Student: The target is a thioredoxin-dependent peroxiredoxin, an enzyme that reduces peroxides. Its sequence: MPVQVGDLAPDFTLTSQTGESVSLKDFRGNKAVVLYFYPKDDTPGCTAEACAFRDSYTIFQETGAEVIGVSADSPDEHQKFVGKYNLPFTLLSDKGNQVRKLYGVPATLWILPGRVTYVIDNQGVVRHIFDSMLDFKGHVDEALKTLRSMSAV

The starting design, a 92-residue minibinder: DEEEEDEREVEREFARMFREFFREARRIFEEEEPEERARRIARLRYRFLRRLRRLFRDGKISLEEYIRSLLVFLDKWEIFLEAMEELERERQ

A model of the two together, with the target as the first chain:
């Protein structure tokens, strides 16, 4: 079953662009997480999406959220991508797309990954899912809208 | 929301177009001889890109939608080529 709004976000541990291990559960009780899955580092559409997250990063910080990007690229490839575009957030290496499969992120012909963003609250519960192949800025805007609605209560 | 449903409809159409393209591209790579692969892939890409351009020219999609679809195509094409190159190495 793919992950749905209201679920406890499945935990995982992946390696970041700096070589550090990052576990999703470590944010429970601490921070909201904007977890976005994208196809591949340094391709035109994926770069546009990453830059959109970068351009709003101060706002994500103000809401108390971490931004985490996930693709199958290696930590070294992530480090190059981070450096090339000055990305201020964490990229995690999902070798073999195992975490993507765990979340049920769709793929065209199961080899061409999709583009999906999960907004996870500070208790680890999925509050919003935005699935769009084309709307790069929509991933950012929908995440911010969700984070703000959580703060207004 | 009517605007949100229109955007979803356009996105579903693009998803269908990409799926059709990559299914045929995969068939060509897996089933055709190497000399035929190159020619058939080039023709398939030409027809696909021309179809996207016609949608824009005919006012069926916006300039922004057209540009975004090209960016997404380039993302998927690079991943597809890497997958096909790996399959070729394994067959040798």
């Amino acid at each position: 079953m793919p992950v749905q709004v209201g679920d406890l976000a499945p935990d995982f541990t992946l390696t970041s662009q700096t070589g550090e291990s990052v576990s999703l559960k470590d944010f429970r009780g601490n921070k909201a997480v904007v977890l976005y899955f994208y196809p591949k580092d340094d391709t035109p559409g994926c770069t546009a999406e990453a830059c959109a997250f970068r351009d709003s990063y101060t706002i994500f910080q103000e809401t108390g959220a971490e931004v985490i990007g996930v693709s199958a690229d290696s930590p070294d490839e992530h480090q190059k991508f981070v450096g090339k575009y000055n990305l201020p957030f964490t990229l995690l290496s999902d070798k073999g797309n195992q975490v993507r499969k765990l979340y049920g992120v769709p793929a065209t012909l199961w080899i061409l990954p999709g583009r999906v963003t999960y907004v996870i609250d500070n208790q680890g519960v999925v509050r919003h899912i935005f699935d769009s192949m084309l709307d790069f800025k929509g991933h950012v805007d929908e995440a911010l809208k969700t984070l703000r609605s959580m703060s207004a209560v | 929301d009517e605007e949100e449903e229109d955007e979803r409809e356009v996105e579903r159409e693009f998803a269908r177009m990409f799926r059709e393209f990559f299914r045929e591209a995969r068939r060509i790579f897996e089933e055709e001889e190497p000399e035929e692969r190159a020619r058939r892939i080039a023709r398939l890409r030409y027809r696909f890109l021309r179809r996207l351009r016609r949608l824009f020219r005919d006012g069926k999609i916006s300039l922004e939608e057209y540009i975004r679809s090209l960016l997404v195509f380039l993302d998927k094409w690079e991943i597809f080529l890497e997958a096909m190159e790996e399959l070729e190495r394994e067959r040798q």

Where does it sit?

Tutor: Its first and third helices cover the target's Pro39 to Cys46, a loop from Thr108 to Pro113, nearby Arg115, and Ser132 to Phe136. All structures and binding outcomes here are computed, not measured.

Student: What does V72F+K76F+E82W do to the binder?

Tutor: In the third helix, Val72 rests against the target's Met133, Leu134 and Phe136, Lys76 grazes the Leu112 loop, and Glu82 forms a salt bridge with the target's Lys40. The variant's predicted affinity is lower, and it cannot be placed reliably. Three aromatic side chains may crowd the interface, and the salt bridge is forfeited, but no single mutation can be blamed.

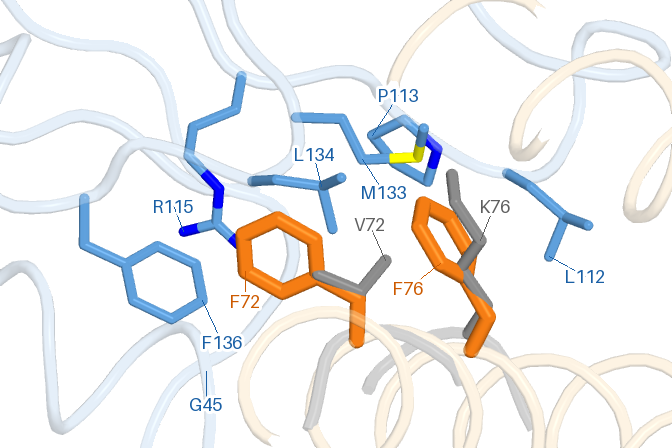
V72F and K76F overlaid on the earlier pose near the target's Leu112, Met133 and Phe136, with old side chains gray, new ones orange and target residues blue. The close-ups each come from a single predicted structure, whose polar contacts are dashed; a bond that most other predictions lack is treated as absent in the text.

Student: And E33P?

Tutor: The binder's Glu33 lies in a loop, without lasting target contact. The mutation is predicted to be neutral. Proline also stays clear of the target, and the starting design remains the reference, the one to beat.

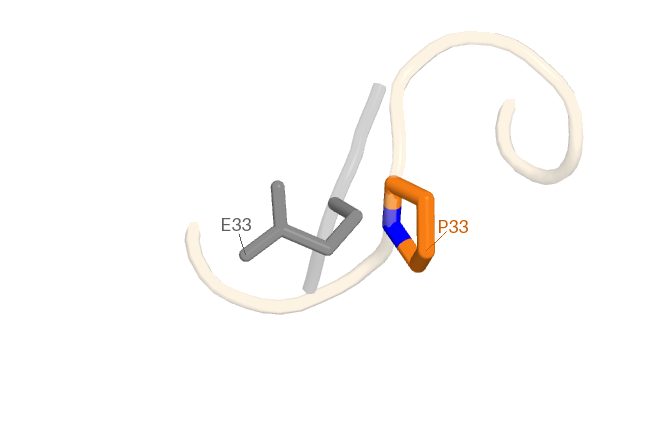
E33P, with no target residue close enough to draw.

Student: What about R26H+K76L?

Tutor: Arg26, in the first helix, brushes the target's Leu109 and Trp110, and Lys76 is similarly marginal. Predicted affinity is about the same, so neither mutation is kept. Leu76 meets the target's Leu112 while His26 makes no persistent contact, apparently an even trade.

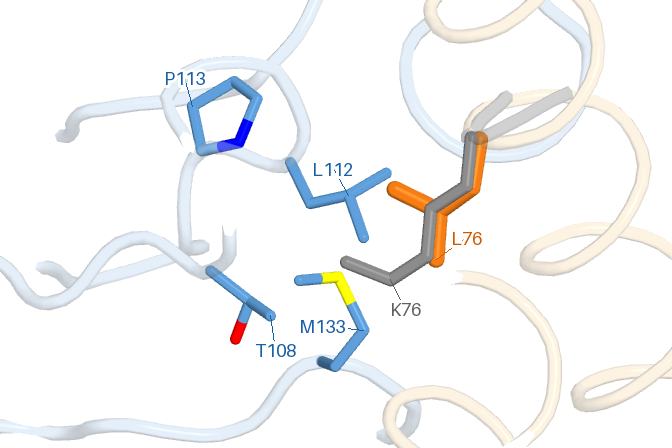
K76L beside the target's Thr108, Leu112, Pro113 and Met133.

Student: How does L71F+I79V fare?

Tutor: In the third helix, Leu71 touches the target's Pro44 and Phe136, and Ile79 its Pro39, Lys40, Leu112 and Pro113. Predicted affinity is higher, making this the reference. Phe71 adds the target's Gly45, Val79 keeps the same partners, and the binder's Asp75 now lies against the target's Cys46. A broader ring and a smaller neighbor may seat the helix better, though their effects cannot be separated.

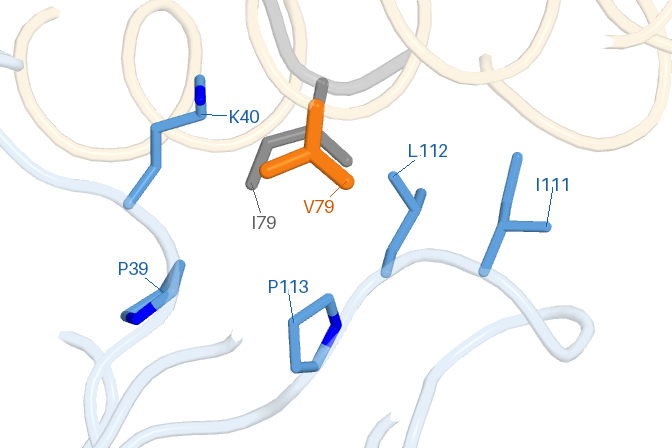
I79V among the target's Pro39, Lys40, Leu112 and Pro113.

Student: What happens with K76Q?

Tutor: Lys76 only skims the target's Thr108, Leu112, Pro113 and Met133. The mutation is predicted to be beneficial and joins the reference. Gln76 leans on Leu112 and hydrogen-bonds to the Pro113 backbone, although the binder's Glu11 loses side-chain contact with Met133. An uncharged amide probably suits this greasy loop while satisfying a backbone polar group.

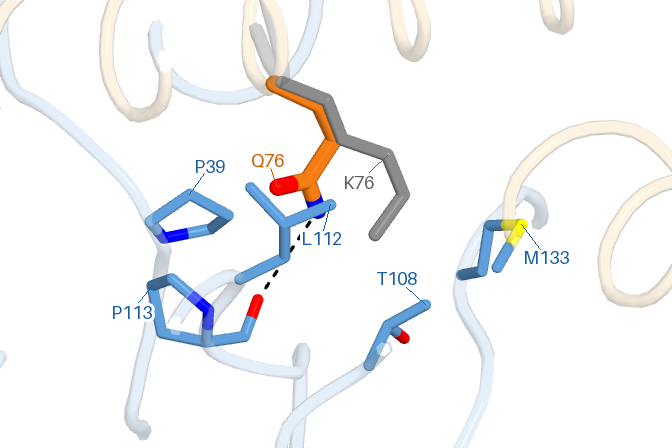
K76Q near the target's Pro39, Leu112 and Pro113.

Student: And E11M?

Tutor: Glu11, in the first helix, hydrogen-bonds to the target's Ser132 and the backbone of Met133 and Leu134. With methionine, predicted affinity is lower. Only contact with Leu134 survives, and the binder's Phe18 loses Met133. The hydrogen bonds likely anchor this end of the helix.

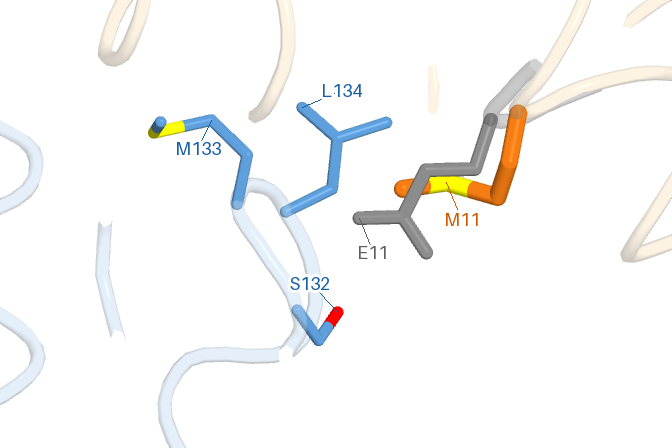
E11M beside the target's Ser132, Met133 and Leu134.

Student: What about V79K?

Tutor: Val79 nestles among the target's Pro39, Lys40 and Pro113. Lysine is predicted to be strongly deleterious, with no dependable binding arrangement. A long, positive side chain probably fits poorly between two prolines and beside another lysine.

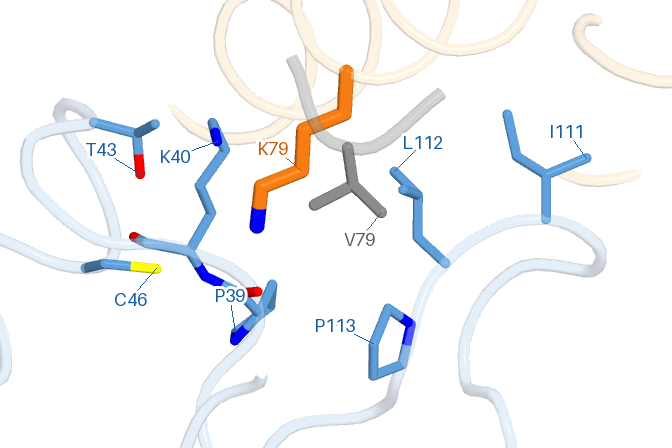
V79K near the target's Pro39, Lys40 and Pro113.

Student: How about F18L?

Tutor: Phe18, in the first helix, touches the target's Met133. Predicted affinity is higher with leucine, which is carried forward. Leu18 keeps that contact, and the binder's Glu11 and Phe14 now also lie against Met133, though Glu11 loses its hydrogen bond to Leu134. The smaller side chain may let the helix settle around the methionine.

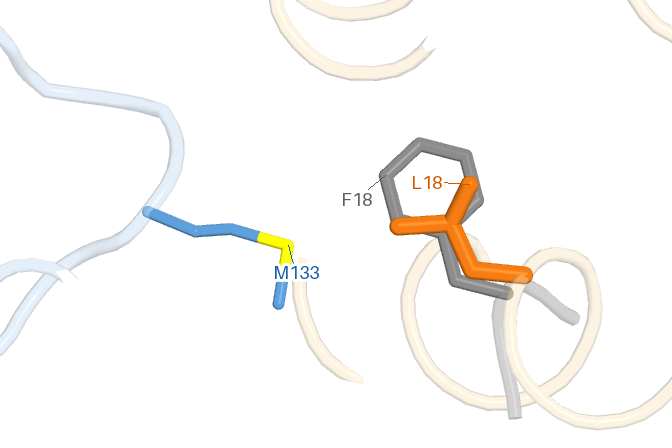
F18L against the target's Met133.

Student: What does R26H+S69M+V72A give?

Tutor: Arg26 grazes the target's Trp110, Ser69 in the third helix grazes Leu134, and Val72 contacts Met133, Leu134 and Phe136. The combination is predicted to be beneficial and becomes the reference. His26 now rests on Trp110 and Ile111, Met69 reaches Leu134, and Ala72 largely withdraws. Wider coverage of hydrophobic surface may explain it, but credit cannot be divided, and R26H was earlier part of a neutral pair.

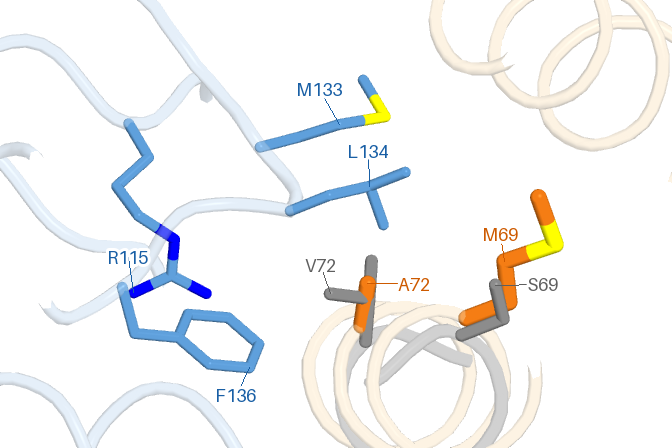
V72A and S69M near the target's Met133, Leu134 and Phe136.

Student: And E35G?

Tutor: Glu35, in the second helix, has no regular target partner. Predicted affinity is essentially unchanged, and the reference stands. Gly35 has no partner either, and a new contact between the binder's Gln76 and the target's Met133 brings no evident gain.

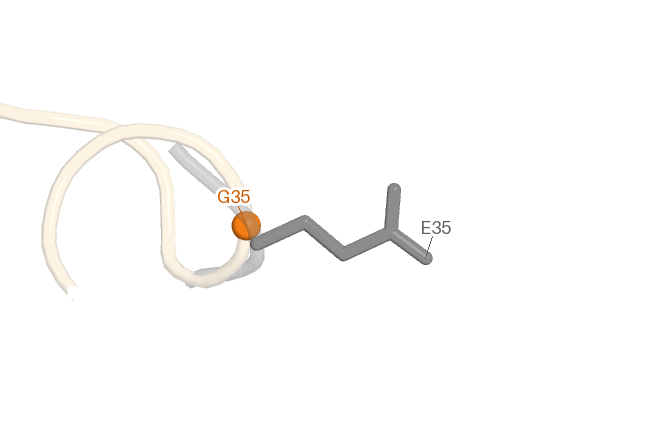
E35G, with no target residue within drawing range.

Student: What about F22L+H26F+Q76M?

Tutor: Phe22, in the first helix, touches the target's Leu112, His26 its Trp110 and Ile111, and Gln76 its Pro39, Leu112 and Pro113 backbone. The set is predicted to be neutral and is not kept. Leu22 adds Thr108 and Leu109, Phe26 trades Trp110 for Leu109, and the binder's Arg68 gains a salt bridge with the target's Asp135. Met76 lacks the backbone hydrogen bond, so gains and losses may cancel.

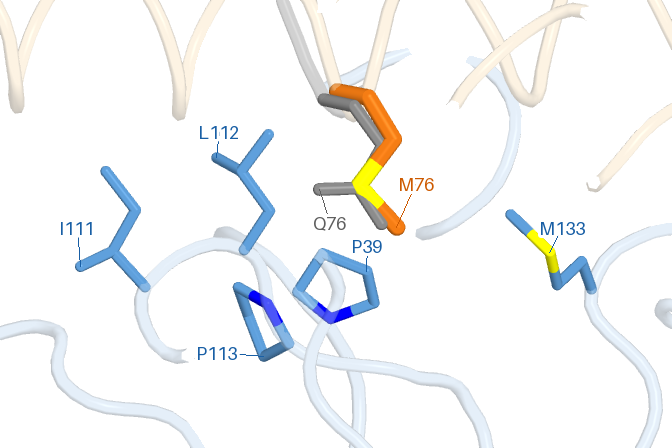
Q76M beside the target's Pro39, Leu112 and Pro113.

Student: How does D75I fare?

Tutor: Asp75, in the third helix, hydrogen-bonds to the target's Thr43 and the backbone of Gly45 and Cys46, and forms a salt bridge with Arg115. Predicted affinity is much lower, and no trustworthy complex emerges. The pocket seems built for a carboxylate, and isoleucine offers neither charge nor side-chain hydrogen bonds.

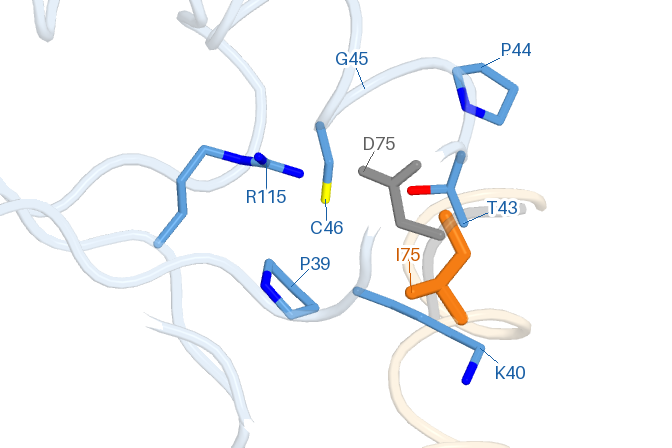
D75I among the target's Thr43, Gly45, Cys46 and Arg115.

Student: And E11W+F80V?

Tutor: Glu11 bonds to the target's Ser132 and Met133 backbone, while Phe80, in the third helix, touches its Ile111. The pair is predicted to be strongly deleterious. Trp11 keeps only Leu134 and Val80 loses contact, although the binder's Phe29 picks up the target's Trp110. The lost hydrogen bonds echo E11M, and shrinking position 80 may add to the cost.

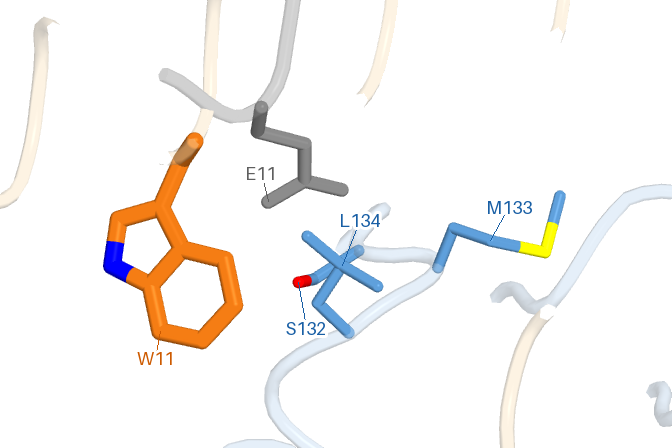
E11W near the target's Ser132, Met133 and Leu134.

Student: What about A72L+D75W+V79I?

Tutor: Ala72 lightly touches the target's Met133, Leu134 and Phe136, Asp75 holds the Thr43 and Arg115 pocket, and Val79 sits by Pro39 and Pro113. Predicted affinity is far lower, with the binder's placement uncertain. Losing Asp75 is the likeliest cause, given D75I and the earlier tolerance of Ile79, though this variant does not isolate it.

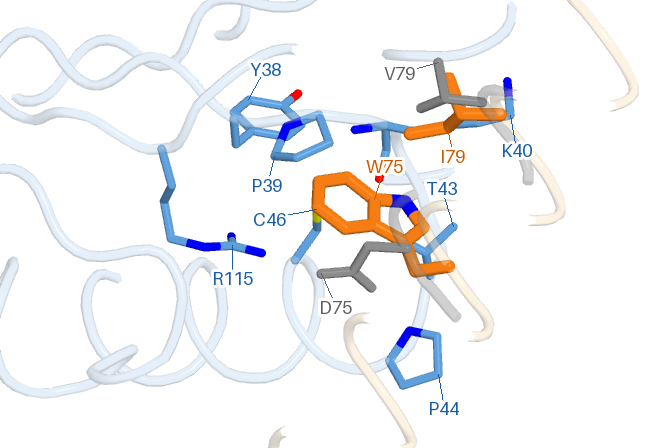
D75W and V79I overlaid on the earlier pose near the target's Pro39, Thr43, Cys46 and Arg115.

Student: And F14L+F71E+F80Y?

Tutor: Phe14, in the first helix, touches the target's Leu134, Phe71 its Pro44, Gly45 and Phe136, and Phe80 its Ile111. Together the mutations are predicted to be deleterious. Leu14 keeps Leu134, but Glu71 loses Gly45 and Tyr80 loses Ile111. The binder's Glu11 also gives up its hydrogen bond to Met133, and its Arg68 leaves Leu134. A charge against a nonpolar patch plausibly contributes.

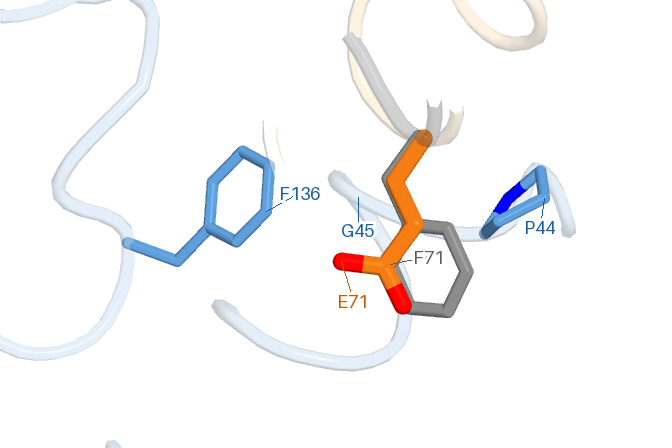
F71E beside the target's Pro44, Gly45 and Phe136.

Student: Which design comes out best?

Tutor: The one carrying F18L+R26H+S69M+L71F+V72A+K76Q+I79V, with a confidently modelled interface and much higher predicted affinity than the start. Its sequence: DEEEEDEREVEREFARMLREFFREAHRIFEEEEPEERARRIARLRYRFLRRLRRLFRDGKISLEEYIRMLFAFLDQWEVFLEAMEELERERQ

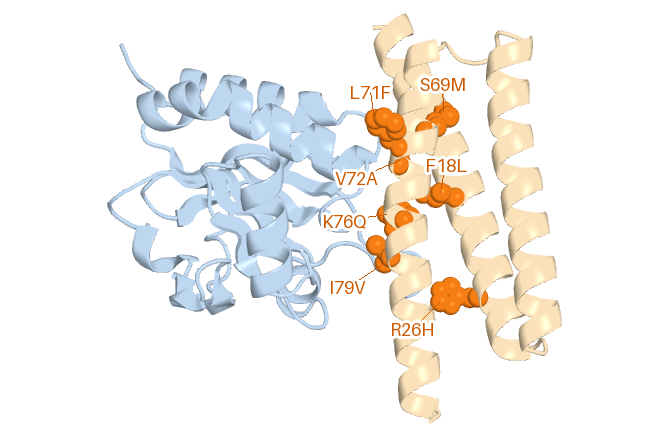
The final complex, target pale blue and binder pale orange, with side chains that differ from the start as orange spheres.

Student: So what does this target want from a binder?

Tutor: The predictions favor two acidic anchors: Asp75 for the target's Thr43, Gly45, Cys46 and Arg115, and Glu11 for its Ser132 and Met133 backbone. Around them, they favor leucine at binder position 18, glutamine at 76 and a compact hydrophobic residue at 79. Phe71, Met69, Ala72 and His26 have support only in combinations, as does keeping Phe80. The predictions argue against hydrophobic replacements for either anchor, lysine at 79 and, less certainly, charge at 71 or several bulky aromatics added along the third helix.